Engineer: The starting design is a nanobody against an Rrf2 family protein from Burkholderiales, possibly just one domain of it.

Target: MRLTDFTDYAFRVILYLSVHDDGLSTIQQISDAYQVSKNHLMKIVQLLGERGWVDTVRGRNGGLRLAPHARTLTVGTDCARH

Nanobody: QVQLQESGGGLVQAGGSLRLSCAAAGRTSSLIQMGWFRQAPGKEREFVGTMLLELGLPYYADSVKGRFIISRDNAKNTVYLQMNSLKPEDTAVYYCAAARRPSIRAEEYDYWGQGTQVTVSS

A model of the two together, with the target as the first chain:
Amino acid sequence: MRLTDFTDYAFRVILYLSVHDDGLSTIQQISDAYQVSKNHLMKIVQLLGERGWVDTVRGRNGGLRLAPHARTLTVGTDCARH
Amino acid sequence: QVQLQESGGGLVQAGGSLRLSCAAAGRTSSLIQMGWFRQAPGKEREFVGTMLLELGLPYYADSVKGRFIISRDNAKNTVYLQMNSLKPEDTAVYYCAAARRPSIRAEEYDYWGQGTQVTVSS
């Protein structure tokens, strides 16, 4: 995977999670939405987790979400006053 | 409120380069991304590229990928668009825009600059 492809997909993961912020998302759901292999996404999610942007929740109802500080950046604004 | 100011537009020959700047002022702490759109005469506004500010993570439209580079000055809330290998098709007014959430859709960007003209002659 080229570096530019990696950064593009990393951005797409964050974009997906910011839109689906009412729960957890799975690698499969993101793979299906962007038609990107699960192997590539797992590497991207690992990096984003190491950087503190994505939380992984283990278990059979587990998945991915934006980390609390990343959710604060995307939610705590005038648009959220409703 | 947030104010955006672009600079660096101009006339350049095909194959040349230009660097655009966009400085953000005001209540910038709520911004999570800054990016660029462009509009050619008679066309709809087109996404060019954007950057998630905290991570420094860029994303580009396919038409400019490999030729345009977005960067930022962490100290100044300033984002740059380095445009290389310019083509006449890149001629447009370039707008800086900022959003409080990740997006590539113009309607989801909250703040806009006035635009700067880029003209690429053949």
């Amino acid at each position: 995977m080229r570096l530019t492809d990696f950064t593009d997909y990393a951005f797409r993961v964050i974009l997906y999670l910011s839109v689906h912020d009412d729960g957890l998302s799975t690698i499969q759901q993101i793979s299906d939405a962007y038609q990107v292999s699960k192997n590539h996404l797992m590497k991207i999610v690992q990096l984003l987790g190491e950087r503190g942007w994505v939380d992984t929740v283990r278990g059979r109802n587990g998945g991915l979400r934006l980390a609390p500080h990343a959710r604060t950046l995307t939610v705590g604004t005038d648009c959220a006053r409703h | 409120q947030v104010q955006l100011q672009e600079s660096g537009g101009g006339l350049v020959q095909a194959g040349g380069s230009l660097r655009l700047s966009c400085a953000a002022a005001g209540r910038t702490s709520s911004l999570i991304q800054m990016g660029w759109f462009r509009q050619a005469p008679g066309k709809e506004r087109e996404f060019v590229g954007t950057m998630l500010l905290e991570l420094g993570l860029p994303y580009y439209a396919d038409s400019v990928k490999g030729r345009f580079i977005i960067s930022r000055d962490n100290a100044k809330n300033t984002v740059y668009l380095q445009m290389n290998s310019l083509k006449p098709e890149d001629t447009a007014v370039y707008y800086c825009a900022a959003a409080r959430r990740p997006s590539i859709r113009a309607e989801e960007y909250d703040y806009w600059g006035q635009g700067t003209q880029v003209t690429v002659s053949s």

Numbering runs sequentially along each chain, with no antibody scheme. How does the design sit?

Analyst: It lies across a largely helical surface. In CDR2, T50, L52, L57 and Y59 gather around target F11, as does I104 from CDR3. Binder E54 and L55 meet target W53, I32 rests against target L73, and framework K65 forms a salt bridge with target D8. All structures and outcomes here come from computation, not experiment.

Engineer: The first step is I to F at position 32, in CDR1, where isoleucine touches target L73. Is that predicted to be a better binder, a worse one or equivalent?

Analyst: Worse. The model finds no reliable placement, so there are no new contacts to read. The ring may be too bulky.

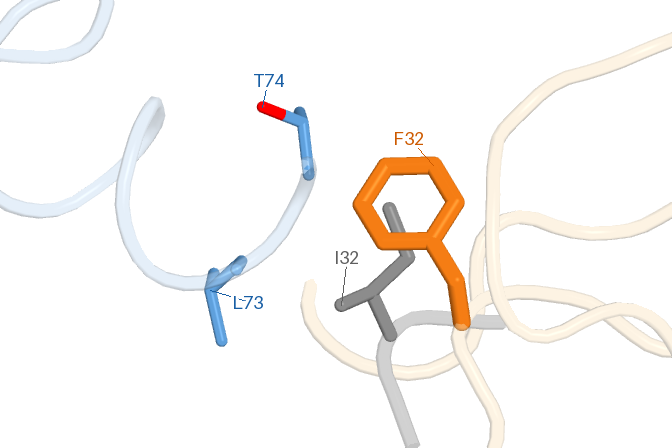
I to F at position 32 near target L73 and T74, with the old side chain gray, the new one orange and target residues blue. Only one of the repeated predictions is pictured each time, with dashes for its possible hydrogen bonds; the text follows the consensus of the predictions, so the two can differ.

Engineer: What does P to V at position 102 do to predicted affinity? This CDR3 proline lies against target I14 and S18.

Analyst: It raises it greatly, giving a new current lead. The pose shifts, and valine meets target F11, W53, L73 and T74, with a backbone hydrogen bond to L73. Binder E54 also gains a hydrogen bond to target W53. Unlike proline, valine has a backbone NH to donate, which may help seat the loop in this hydrophobic patch.

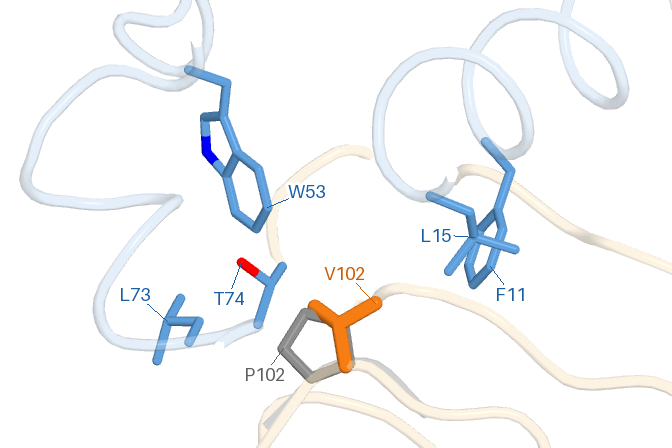
P to V at position 102 among target F11, W53 and L73, with the old binder laid onto the new pose.

Engineer: Next door, R101 hydrogen-bonds to the backbone of target V75. With R to L at position 101, is modelled binding more or less avid than the current lead's?

Analyst: Less avid, so arginine stays. Leucine touches target L73 and G76 but cannot make that bond, and binder E54 loses its packing against target H69. The new contacts apparently don't cover the losses.

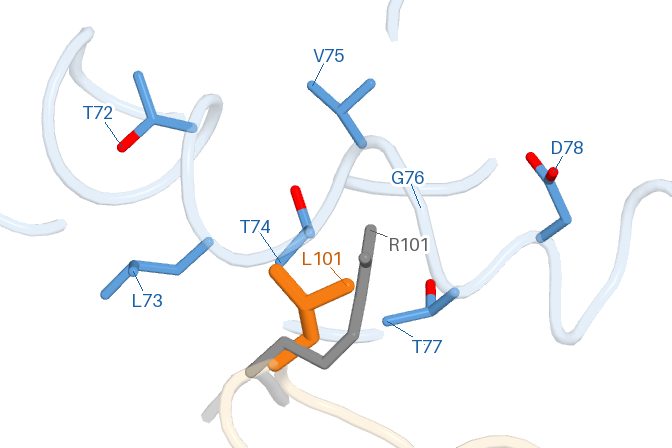
R to L at position 101 beside target L73, V75 and G76.

Engineer: Evaluate L to G at position 55, in CDR2, where leucine leans on target R51 and W53.

Analyst: A far worse binder by prediction, with no dependable pose. Glycine probably uncovers the tryptophan and loosens the loop.

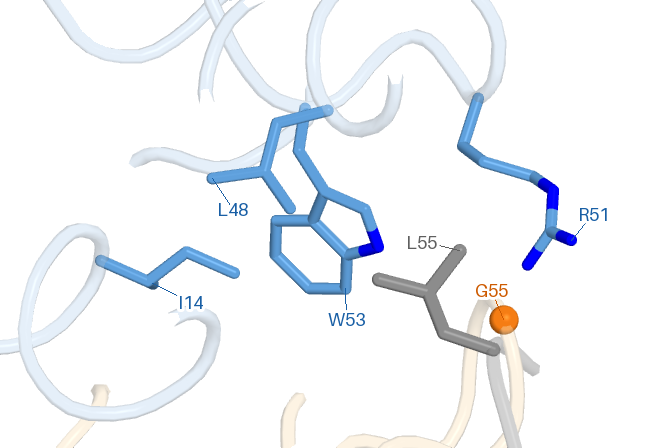
L to G at position 55 near target R51 and W53.

Engineer: Now Q to W at position 33, with Y to H at position 59. Q33 grazes target F11, and Y59 covers target D8, F11 and R12. What happens to computed affinity?

Analyst: It falls sharply. Both new rings contact target F11, and histidine hydrogen-bonds to target D8. But binder L52 leaves F11, V102 leaves target W53, and the K65 salt bridge disappears. Crowding is plausible, though neither mutation can be blamed individually.

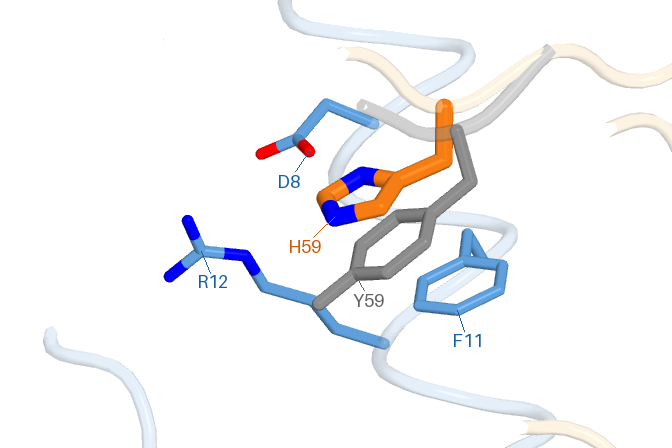
Y to H at position 59 beside target D8, F11 and R12.

Engineer: R105, in CDR3, has no lasting contact with the target. Does R to K at position 105 bind more or less avidly in the model?

Analyst: About equally, and the current lead stands. Lysine only brushes target C79. Keeping the charge at a peripheral position seems to change little.

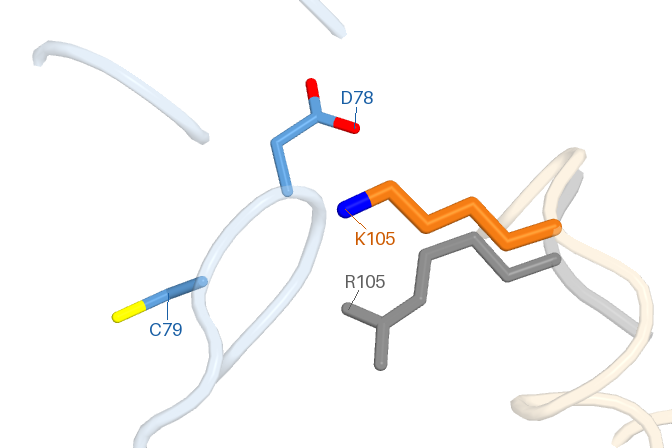
R to K at position 105 near target D78 and C79.

Engineer: Evaluate Y to M at position 59 together with R to L at position 101. That replaces the ring over target D8, F11 and R12, and the arginine bonded to target V75.

Analyst: Predicted equivalent, so neither is kept. Methionine contacts target F11, R12 and L15, the backbone of binder Y60 hydrogen-bonds to target D8, and leucine again meets target L73 and G76. Since that leucine alone does worse, methionine appears to offset it.

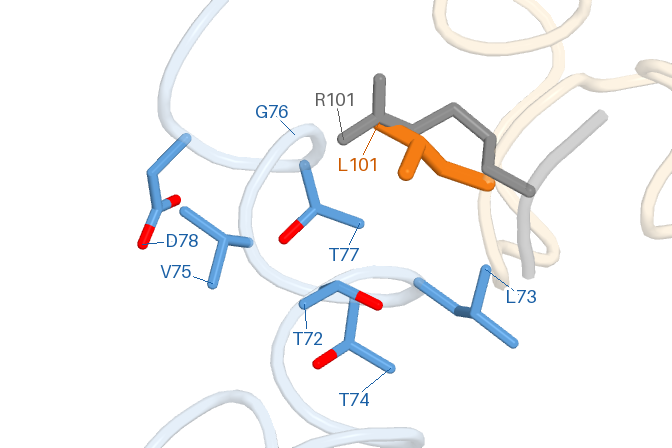
R to L at position 101 against target L73 and G76.

Engineer: What does I to W at position 32, the neighbor of target L73, do to expected affinity?

Analyst: It lowers it greatly. Tryptophan reaches target W53, A70, L73 and T74, but binder E54 loses its hold on target H69, and V102 loses target W53. The ring seems to gain contacts by displacing its neighbors. Both aromatics at this position fare worse than isoleucine.

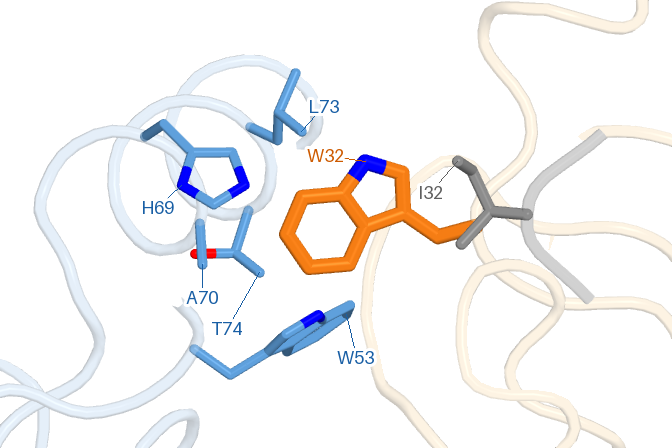
I to W at position 32 among target W53, H69 and L73.

Engineer: Take Y to M at position 59 and R to L at position 101 again, adding P to T at position 58, where proline touches target T7. More or less avid than the current lead?

Analyst: Equally avid as modelled, and nothing carries forward. Threonine hydrogen-bonds to target T7 and pairs its backbone with that of target D8. Methionine sits as before, and leucine touches target L73. The new bonds bring no evident gain over the pair alone.

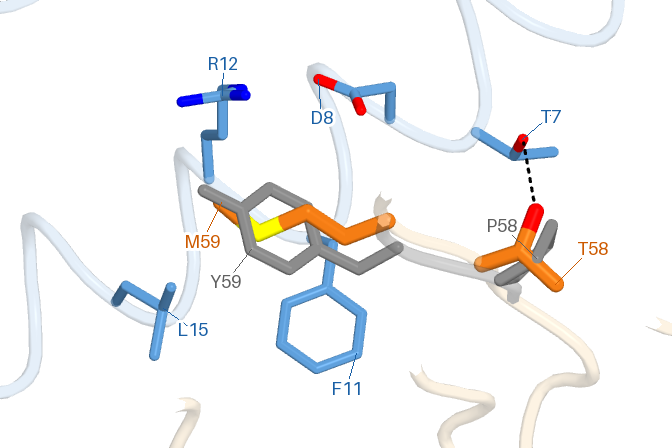
Y to M at position 59 and P to T at position 58 along target T7, D8, F11 and L15.

Engineer: Evaluate Q to N at position 33 with Y to M at position 59. Glutamine skims target F11, while tyrosine spans target D8, F11 and R12.

Analyst: A better binder by prediction, and both enter the current lead. Asparagine still only skims F11. Methionine contacts target F11, R12 and L15, binder I104 also reaches L15, and the Y60 backbone bonds to target D8. A flexible hydrophobic chain may fit here better than a ring. That agrees with the earlier offset, although asparagine's share is unresolved.

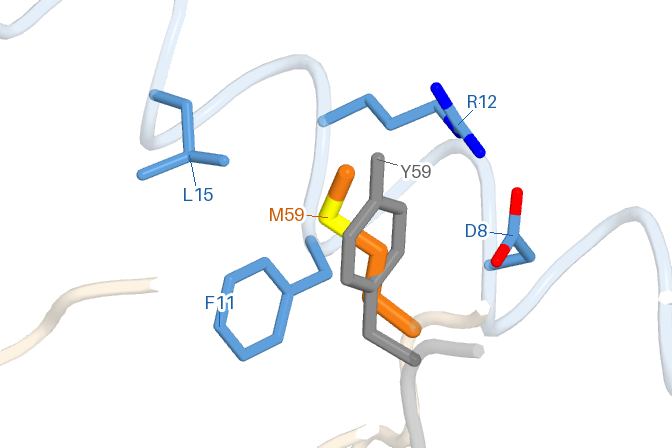
Y to M at position 59 beside target F11, R12 and L15.

Engineer: Next come M to Y at position 59, V to I at position 102 and D to N at position 110. M59 touches target F11, R12 and L15, V102 occupies the patch around target W53 and L73, and D110 makes no regular contact. What is the predicted effect on affinity?

Analyst: A steep drop. Tyrosine resumes its old contacts, while the Y60 bond and the I104 contact with target L15 vanish. Isoleucine keeps target F11, W53 and T74 but loses L73, backbone bond included. N110 stays clear. The losses around 59 and 102 could both contribute.

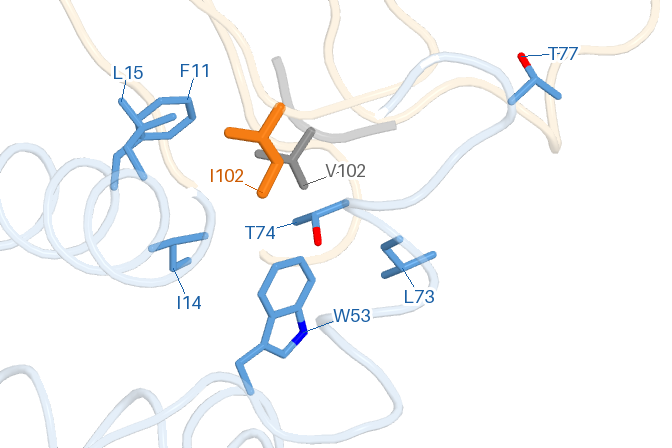
V to I at position 102 among target F11, W53, L73 and T74.

Engineer: Consider T to I at position 50 with E to T at position 54. T50 abuts target F11, and E54 hydrogen-bonds to target W53 and H69. More or less avid?

Analyst: Far less avid in the model, with no trustworthy pose. Threonine is probably too short to replace glutamate's bonds, but isoleucine could also crowd target F11.

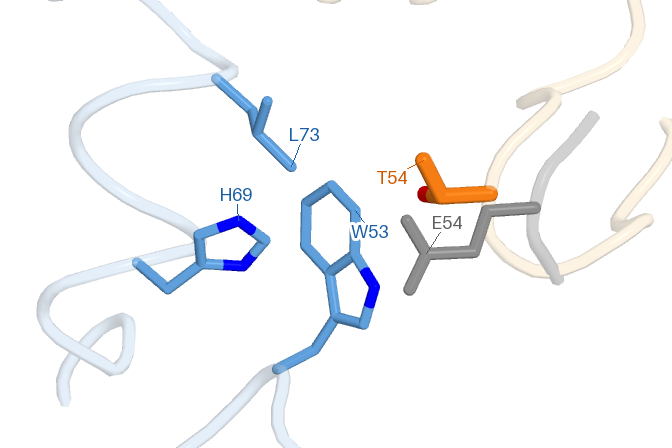
E to T at position 54 near target W53 and H69.

Engineer: Evaluate P to Y at position 58, the proline against target T7.

Analyst: Predicted to be far worse. Tyrosine makes only glancing contact with target T7, D8 and F11. Binder E54 loses its bond to target W53, and M59 loses target L15. The large ring may nudge CDR2 out of place.

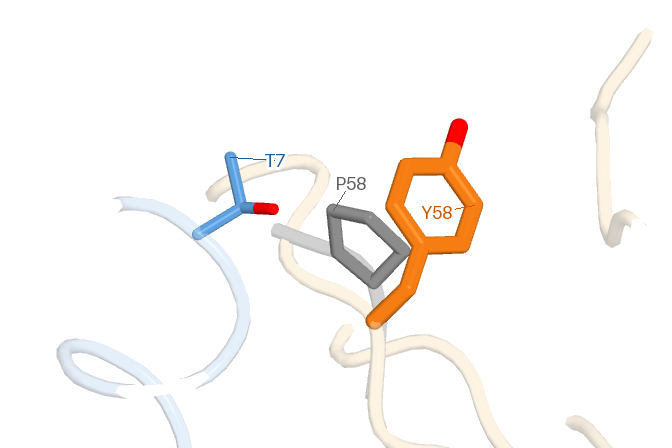
P to Y at position 58 beside target T7.

Engineer: What does V to G at position 102 do to computed affinity? Valine touches target F11, W53, L73 and T74.

Analyst: It lowers it drastically, and no pose is convincing. Glycine has a backbone NH too, so that alone seems insufficient. The side chain probably has to fill the patch.

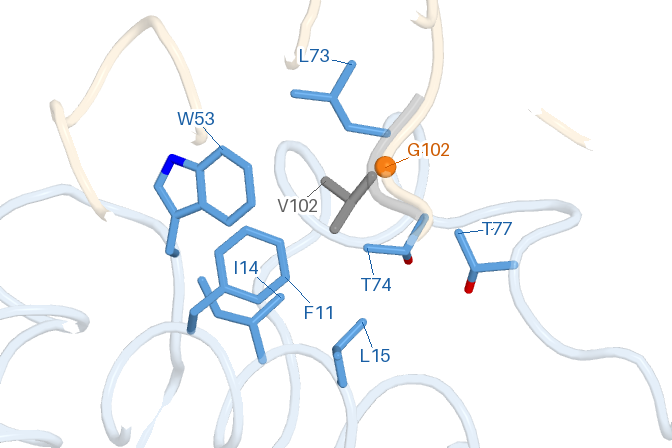
V to G at position 102 near target F11, W53 and L73, with the variant laid onto the earlier design's pose.

Engineer: Now P to T at position 58, R to L at position 100 and R to Y at position 101. P58 touches target T7, R100 has no settled partner, and R101 now lies against target G76. More or less avid?

Analyst: More avid by prediction, and all three join the current lead. Threonine makes a backbone bond to target D8, while Y60 loses its own. L100 stays out of contact, and tyrosine rests on target L73 and T74. Covering that surface may help, but no variant separates these mutations.

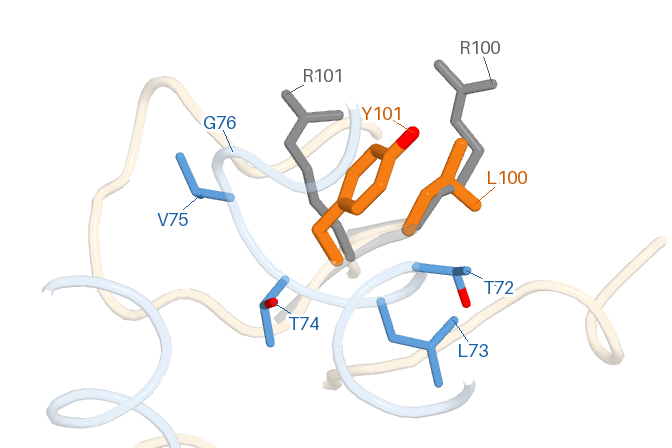
R to Y at position 101 and R to L at position 100 near target L73, T74 and V75.

Engineer: Evaluate N to I at position 33, L to A at position 52 and Y to V at position 101. N33 brushes target F11, L52 contacts target F11 and W53, and Y101 covers target L73 and T74.

Analyst: A far worse binder as computed, lacking a credible placement. Shrinking 52 and 101 could remove hydrophobic cover, though isoleucine may share the blame.

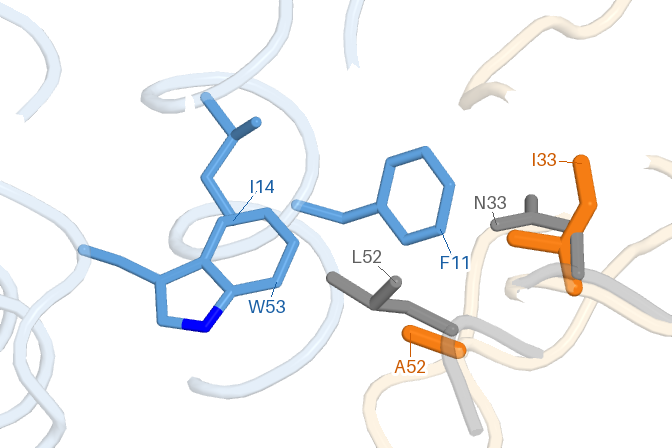
L to A at position 52 and N to I at position 33 near target F11 and W53, with the variant laid onto the earlier design's pose.

Engineer: And T to N at position 58 with Y to L at position 101? T58 bonds to the backbone of target D8, and Y101 lies on target L73 and T74. What happens to predicted affinity?

Analyst: It is about unchanged, so the current lead stays. Asparagine preserves the backbone bond, and leucine touches target L73 and V75. Binder Y60 regains its bond to D8, and D62 forms a salt bridge with target R12, without net benefit. Leucine's earlier cost at 101 evidently depends on its surroundings and what it replaces.

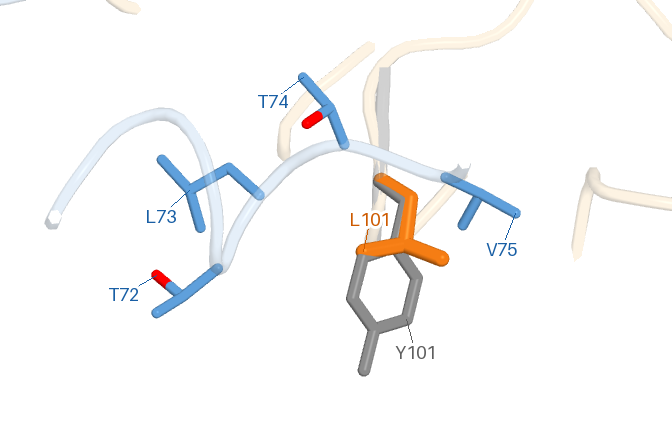
Y to L at position 101 beside target L73 and V75.

Engineer: Which design is best overall?

Analyst: The one carrying N33, T58, M59, L100, Y101 and V102. It is predicted to bind far better than the start, with a confidently modelled interface.

Final design: QVQLQESGGGLVQAGGSLRLSCAAAGRTSSLINMGWFRQAPGKEREFVGTMLLELGLTMYADSVKGRFIISRDNAKNTVYLQMNSLKPEDTAVYYCAAALYVSIRAEEYDYWGQGTQVTVSS

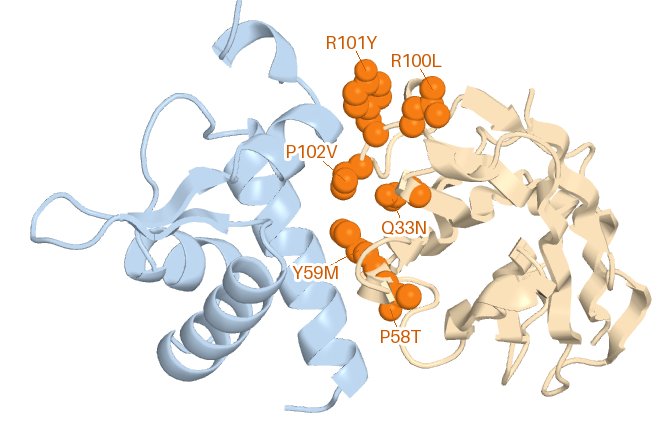
The whole final complex, with the target pale blue, the binder pale orange and side chains that differ from the start as orange spheres.

Engineer: What does this target want from a binder?

Analyst: The predictions favor close hydrophobic cover of target F11, W53 and L73. At binder position 102, they favor valine, which fits among them and bonds to the L73 backbone. They support leucines at 52 and 55, isoleucine at 32, flexible methionine at 59, and tyrosine or leucine at 101 in the final setting.

At the edges, the favored design has E54 bonding to target W53 and H69, and both K65 and the backbone of a small polar residue at 58 engaging target D8. The evidence for 52, 54, 59 and the residues chosen at 58 and 101 rests on combined mutations.

The predictions disfavor aromatics at 32, tyrosine at 58 and glycine at 55 or 102. They also warn against extra contacts that displace the ones already holding the interface together.